Fitting a Minibinder to an Actinomycete Nitroreductase

This site on a nitroreductase from Actinomycetes poses a mixed chemical problem. Its strands expose valines, leucines and glycines, while polar and charged groups lie close by. A partner has to cover the greasy surface without stranding those groups away from water. Our binder is a largely helical chain of 67 residues.

Target sequence: MTDLRPLSPAEAVRGLRRAGDAARGFLGTDPVTQNDALLVRELTRREAKVYAAGGALVGCVPNRAQPRQVYVSSTSAGPEPVRALLGHLTTYQRRTSFVALVGADGAAAFLGAGFARGGVLPGHHYAGHAFHDVLVLVKEEPCRS

Starting binder: SRARRRARMIVNALIELVEEFRERGRDVEELFARFEGLDPEVRERLEKMVRALRSGKRVFFRRYRRR

A model of the two together, with the target as the first chain:
Amino acid sequence: MTDLRPLSPAEAVRGLRRAGDAARGFLGTDPVTQNDALLVRELTRREAKVYAAGGALVGCVPNRAQPRQVYVSSTSAGPEPVRALLGHLTTYQRRTSFVALVGADGAAAFLGAGFARGGVLPGHHYAGHAFHDVLVLVKEEPCRS
Amino acid sequence: SRARRRARMIVNALIELVEEFRERGRDVEELFARFEGLDPEVRERLEKMVRALRSGKRVFFRRYRRR
Repeated sequence: MTDLRPLSPAEAVRGLRRAGDAARGFLGTDPVTQNDALLVRELTRREAKVYAAGGALVGCVPNRAQPRQVYVSSTSAGPEPVRALLGHLTTYQRRTSFVALVGADGAAAFLGAGFARGGVLPGHHYAGHAFHDVLVLVKEEPCRS
Repeated sequence: SRARRRARMIVNALIELVEEFRERGRDVEELFARFEGLDPEVRERLEKMVRALRSGKRVFFRRYRRR
């Protein structure tokens, strides 16, 4: 079982720097950005929640138009950190809809965690960073009131 | 019914991305030009959203009171 440790925005940015290429596009961030303060401010503005999951980072940003939907990211190639994140989000934040915007290299972790393909954004990115194709991966948990 | 719900989930996620682009002053039409490989129903809804954005209408109030 993968434990999640909540990170402050500053801790999250340091983790993204350490993750290097694996952090590209994490929650729409651009780690190539030269200013850590800008990244902290963007994570804060978007109400991102970032967690350490073993040696990886996972996190989410709420969809302001659909409060039970969150965008999710992971720096891990494997599905276990993603599964841990979803378990936390469904249990403690009552989220029911999950969207990952990933390049081809990141897709396996989410597919292995039960995400499905929802579409492709060819040749361009989410939030201004440059993945050539961005896969829209989605997962829904049943929600009964 | 599940297929329709999944399509709505994708449309909602893409609408939020459009609102984020607009708030940051980014080119919303560039984002729309890159929506490919989508289910025809999703594409139709996105095209309607693009037309509404061009005319200044309020596509974005879906973020309101679903809490």

All structures and binding outcomes here are computed, not measured. Each trial changes the working design, the best binder so far. The starting binder has no reliable pose on the target, so its contacts are unknown.

Trial 1. What does M9A, in the binder's first helix, do to binding?

Prediction: It leaves binding about the same. Trimming methionine to alanine does not by itself settle the pose, and the change is dropped.

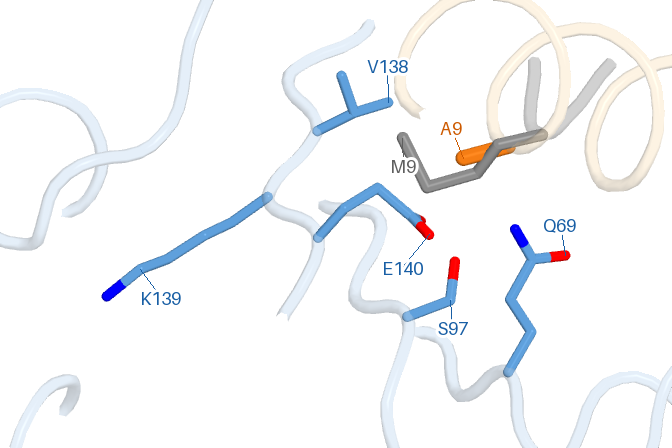
M9A near target Q69, V138 and E140, with the old side chain gray, the new one orange and target residues blue. Dashes in these pictures mark polar contacts in a single prediction; the text goes by what most predictions agree on, which may be fewer bonds.

Trial 2. Which way does binding move with E16T/E20H/R34T, which replaces three charged residues in the first two helices?

Prediction: Downward. The pose remains uncertain, leaving no contacts to explain the decline. The starting binder stays.

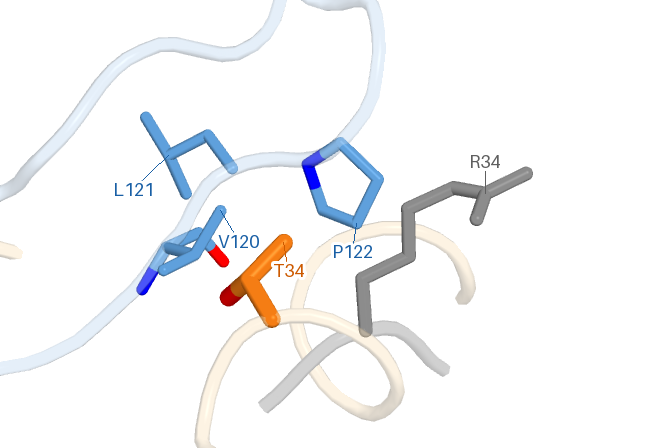
R34T near target V120, L121 and P122, with the old binder laid onto the new pose.

Trial 3. True or false: M9A/E16G/K48R, spanning the first and third helices, would boost affinity?

Prediction: True, affinity rises, and this becomes the working design. A defined pose appears, with binder A9 making a backbone hydrogen bond to target Q69 and resting against V138 and E140. Binder G16 grazes target N63 and Y71, while R48 finds no lasting partner. Small side chains may let the first helix approach closely, although M9A alone was not enough.

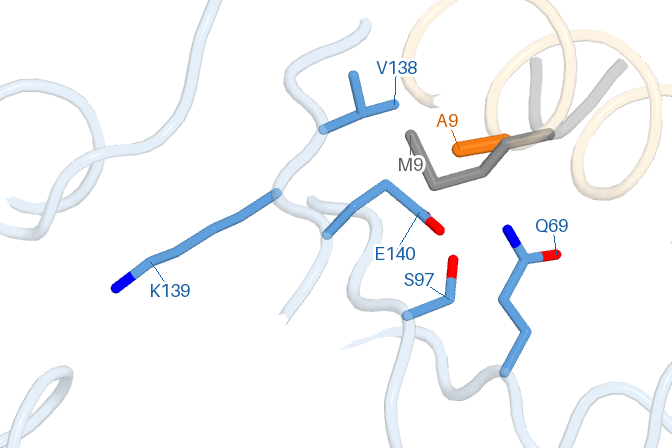
M9A among target Q69, S97, V138 and E140.

Trial 4. Binder L31, in the second helix, leans on target L121. What is the verdict on L31K?

Prediction: Neutral, so leucine stays. The lysine lies against target H124 instead, perhaps trading one modest contact for another.

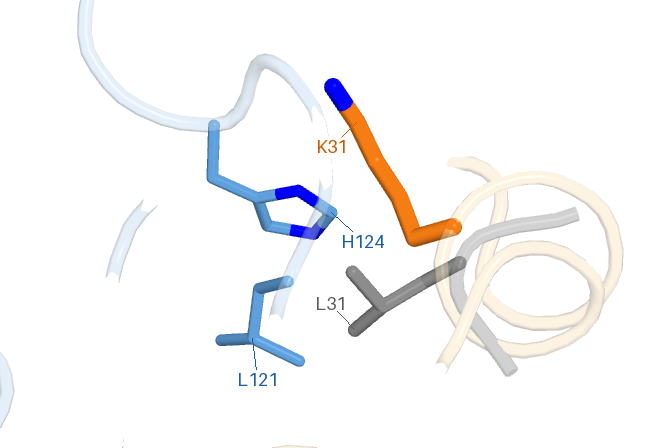
L31K beside target L121 and H124.

Trial 5. Binder A9 sits at target Q69, V138 and E140, and loop residue F35 covers target V120, L121 and V136. Does A9Y/F35Y undermine the working design?

Prediction: Yes, binding weakens and the pose becomes unreliable. Tyrosine may crowd position 9, or its hydroxyl may suit the greasy patch at 35 poorly. Neither change is kept.

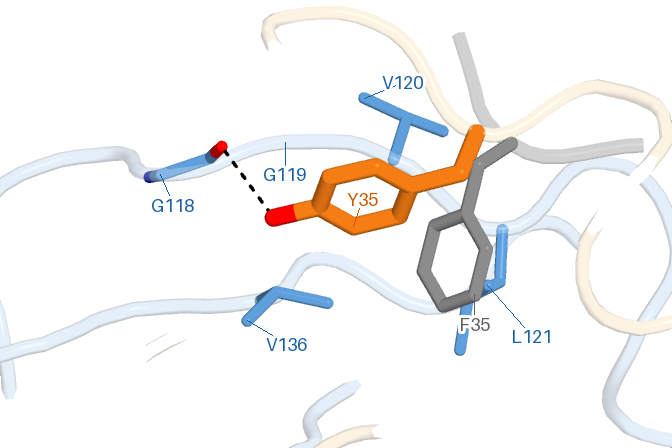
F35Y with target G118 through L121 and V136.

Trial 6. Binder N12 has a backbone hydrogen bond to target N63 and touches Q66, while loop residue L38 brushes target G118. What does N12D/L38V do to binding?

Prediction: It enhances binding, and both changes join the working design. Binder D12 keeps the same partners, and V38 lightly touches target G118 and G119. Such similar contacts do not explain the gain.

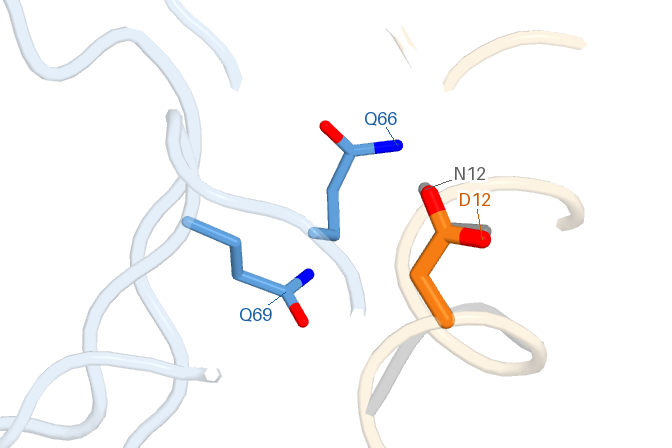
N12D beside target Q66 and Q69.

Trial 7. Binder I10 rests on target G118 and V138. Binder E20 forms salt bridges with target R45 and R46, and binder R24 with target E42, though each also has like charge nearby. Which way does binding move with I10R/E20D/R24E?

Prediction: Sharply downward, with no dependable pose, and the set is discarded. Putting arginine on a nonpolar surface could be costly, as could shortening one salt-bridge partner and reversing the charge of another.

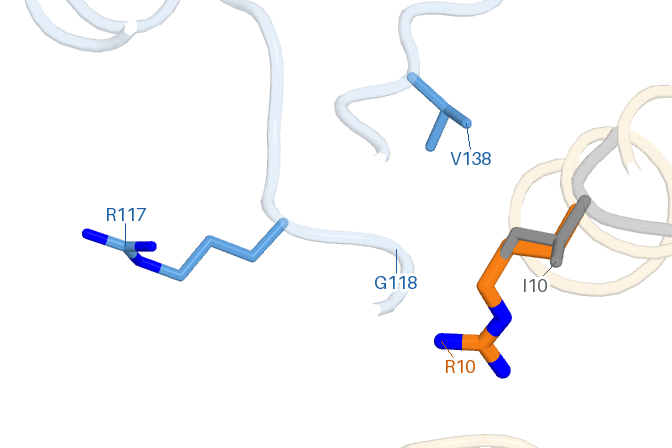
I10R near target R117, G118 and V138.

Trial 8. In the binder's loop, F35 covers target G119, V120, L121 and V136. Binder E36 hydrogen-bonds to target V120, backbone to backbone, and touches P122, while binder G37 skims target G118 and G119. True or false: F35G/E36K/G37E would boost affinity?

Prediction: False; affinity falls, and the working design stands. The pose shifts, positions 35 and 36 lose steady contact, and binder E37 meets target V120. Binder L31 and R34 also let go of target L121 and P122. Removing the large hydrophobic side chain plausibly unseats the loop, though three changes share the result.

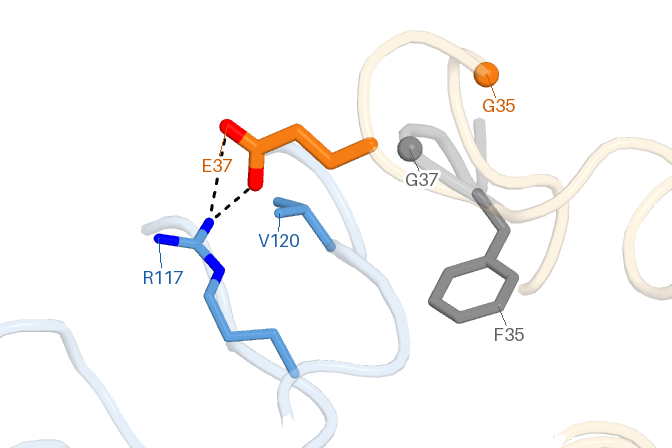
F35G and G37E near target R117 and V120, with the old binder laid onto the new pose.

Trial 9. Binder R6, in the first helix, lies against target V138, and binder E36 holds target V120 and P122. What is the verdict on R6G/E36F?

Prediction: Strongly detrimental, so both are dropped. No trustworthy pose remains. Glycine removes a packing side chain and may loosen the helix, while phenylalanine might disturb the loop.

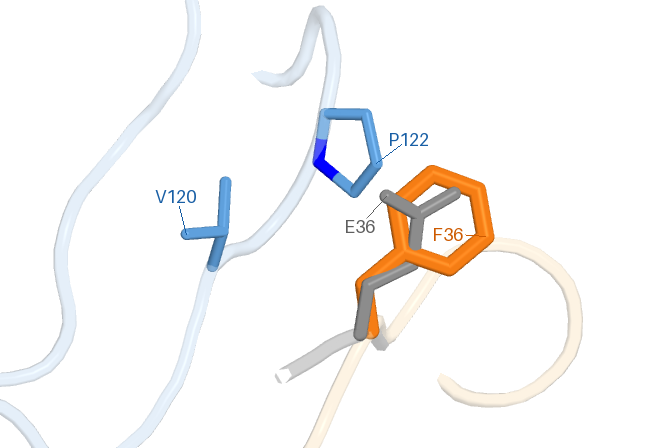
E36F beside target V120 and P122.

Trial 10. Binder E36 has those same partners, and Y64, near the chain's end, touches target Q66. Does E36T/Y64H undermine the working design?

Prediction: No, it keeps pace, though it is not adopted. Binder T36 retains the backbone bond to target V120 but leaves P122, and H64 makes no steady contact. The backbone bond evidently does not require glutamate.

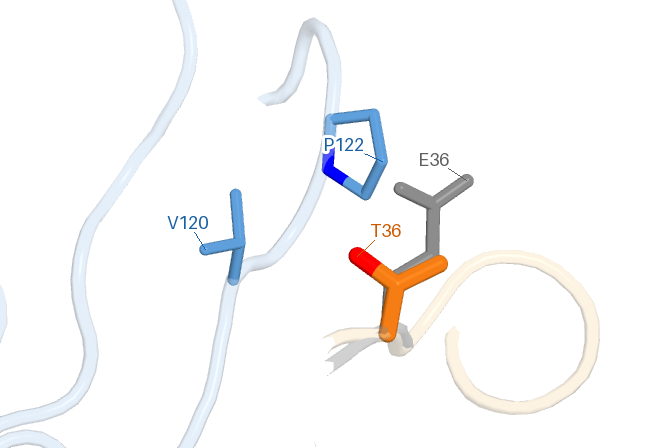
E36T beside target V120 and P122.

Trial 11. Binder V59 lies in a loop with no stable target partner. What does V59S do to binding?

Prediction: It leaves binding essentially unchanged. Serine also stays clear of the target, which probably explains the indifference. Valine remains.

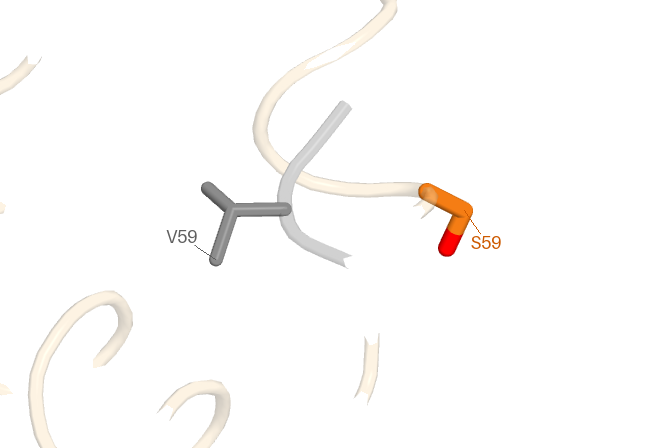
V59S, with the old binder laid onto the new pose and no target residue close enough to draw.

Trial 12. Binder E30 has no regular partner, L31 leans on target L121, and binder G37 skims target G118 and G119. Which way does binding move with E30Q/L31V/G37K?

Prediction: Nowhere; it stays about flat, and nothing is kept. Binder Q30 remains free, V31 only grazes target L121, and binder K37 brushes target G118 through V120. These positions appear fairly tolerant.

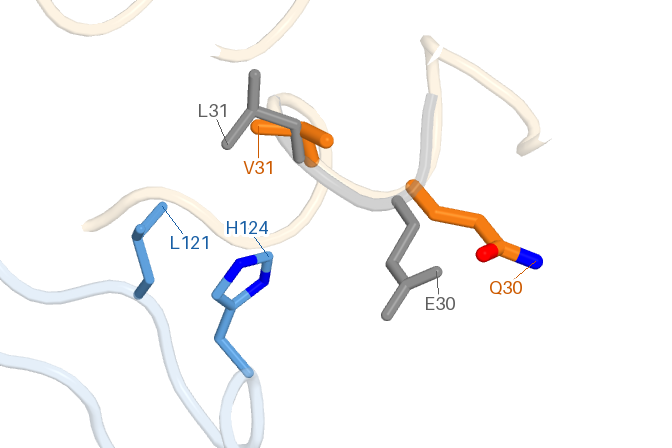
L31V and E30Q near target L121 and H124.

Trial 13. Binder A9 meets target Q69 and E140, binder L31 meets target L121, and binder F35 covers the patch around target V136. True or false: A9G/L31Q/F35E would boost affinity?

Prediction: False; affinity drops steeply, the pose is no longer credible, and the set is rejected. A carboxylate on a hydrophobic patch is a likely cause, but glycine could also destabilize the first helix.

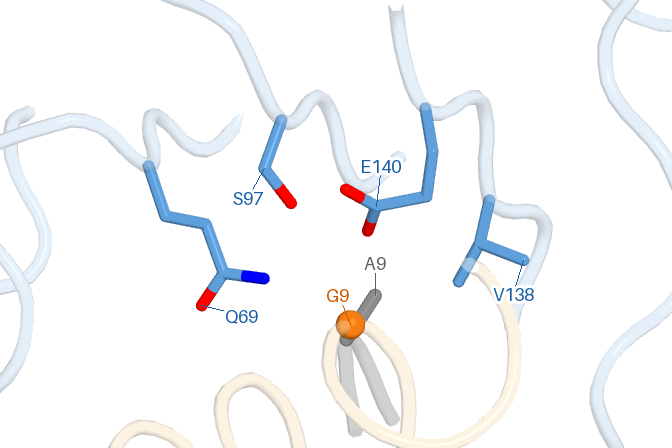
A9G among target Q69, S97, V138 and E140.

Trial 14. Binder R5 grazes target E140, binder F35 covers its usual patch, and binder R63 brushes target R64 and A65. What is the verdict on R5G/F35I/R63H?

Prediction: Neutral, and the working design is retained. Binder G5 still grazes target E140, H63 disengages, and I35 packs only against target L121, while binder A9 picks up target V138. Position 35 apparently need not be aromatic.

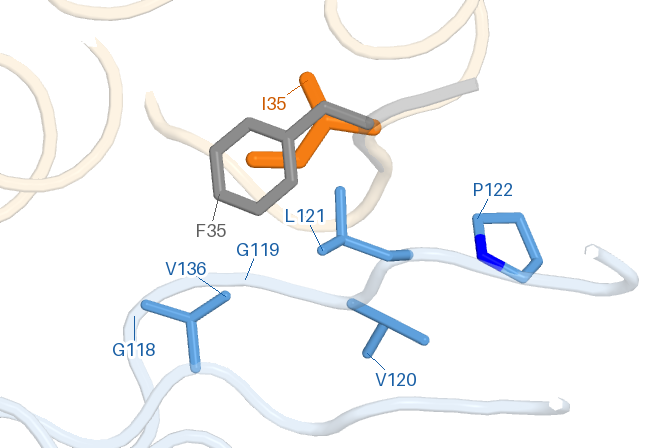
F35I with target G118 through P122 and V136.

Trial 15. Binder A13 has backbone hydrogen bonds to target Q69 and Y71 and sits on V99. Binder E23 forms salt bridges with target R45 and R64, and binder E36 holds target V120 and P122. Does A13K/E23H/E36A undermine the working design?

Prediction: Yes, severely, leaving no reliable pose, so all three are dropped. Lysine probably cannot fit where alanine sits so close, and the loss of the acid at 23 may contribute.

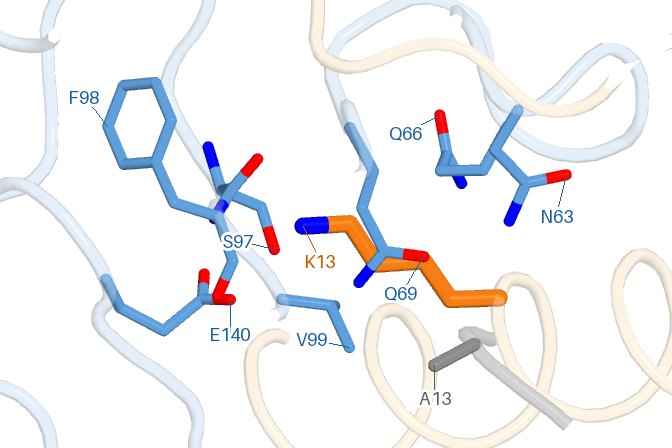
A13K near target Q69, S97 and V99, with the variant laid onto the earlier design's pose.

Trial 16. Binder F35 covers target G119, V120, L121 and V136. What does F35M do to binding?

Prediction: It greatly enhances binding and enters the working design. Methionine keeps all those partners except V120. Binder R24 gains a hydrogen bond to the backbone of target G28, and binder R26 now packs against target H124. Binder L17 loses its backbone bond to target Y71, binder E23 loses its salt bridge to target R64, and binder E20 moves away from the like charge of target E42. A flexible, unbranched hydrophobic chain may let the binder settle better than a rigid ring or isoleucine does.

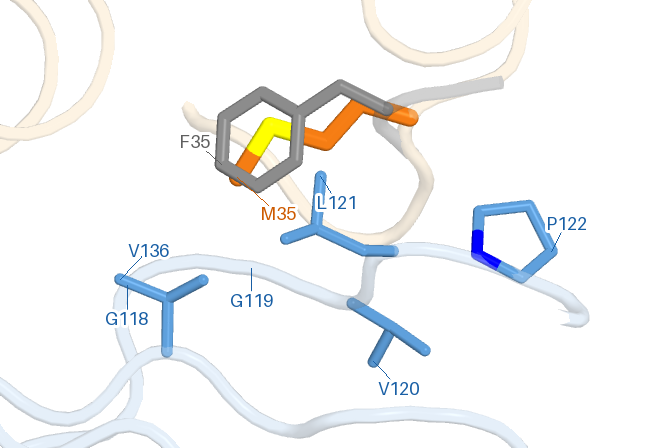
F35M with target G118 through P122 and V136.

Trial 17. Binder L31 now touches both target L121 and H124, while R43, in the third helix, has no steady partner. Which way does binding move with L31K/R43E?

Prediction: Far downward, and neither is kept. Binder K31 retains only target H124, and E43 makes no lasting contact. The new contacts of binder R24 and R26 vanish, and binder E20 again approaches target E42. L31K was neutral earlier, so either leucine matters more alongside M35 or the charge reversal at 43 acts indirectly.

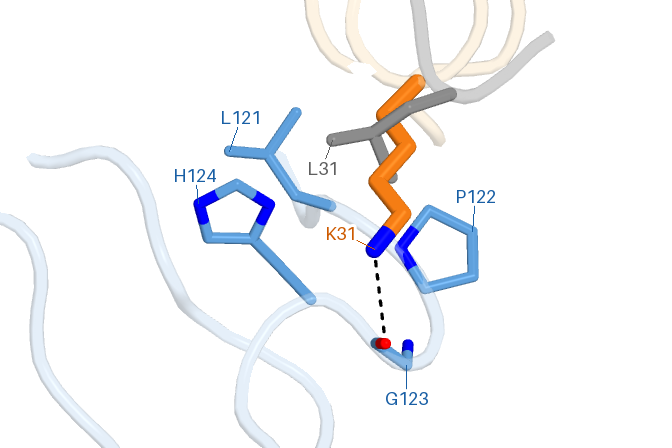
L31K with target L121 through H124.

The best design overall comes from trial 16 and carries M9A/N12D/E16G/F35M/L38V/K48R. It has a confidently modelled interface and is predicted to bind far better than the start.

Final binder: SRARRRARAIVDALIGLVEEFRERGRDVEELFARMEGVDPEVRERLERMVRALRSGKRVFFRRYRRR

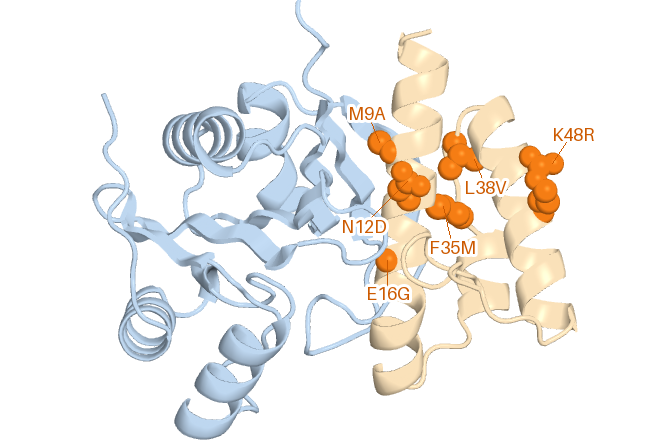
The final complex, with the target pale blue, the binder pale orange and side chains that differ from the start as orange spheres.

For this target, the predictions favor a first helix that lies close to the strands. That means small side chains at binder positions 9, 13 and 16, near target Q69 and Y71, with D12 at target N63 and Q66. Binder R6 and I10 cover target V138, and binder L17 covers target Y71 and L101.

They also favor hydrophobic binder residues around target L121: F21, L31 and especially methionine at 35, the one change that gives a predicted gain on its own. Binder position 36 supplies a backbone bond to target V120, with glutamate or threonine. At the rim, binder E20 pairs with target R46, and binder R24 and R26 hydrogen-bond to target G28 and H124.

The predictions argue against bulk at binder positions 9 and 13, charge at 10 or 35, and removing the side chain at 6 or 35. These cautions are inferences, since each comes from several changes made together.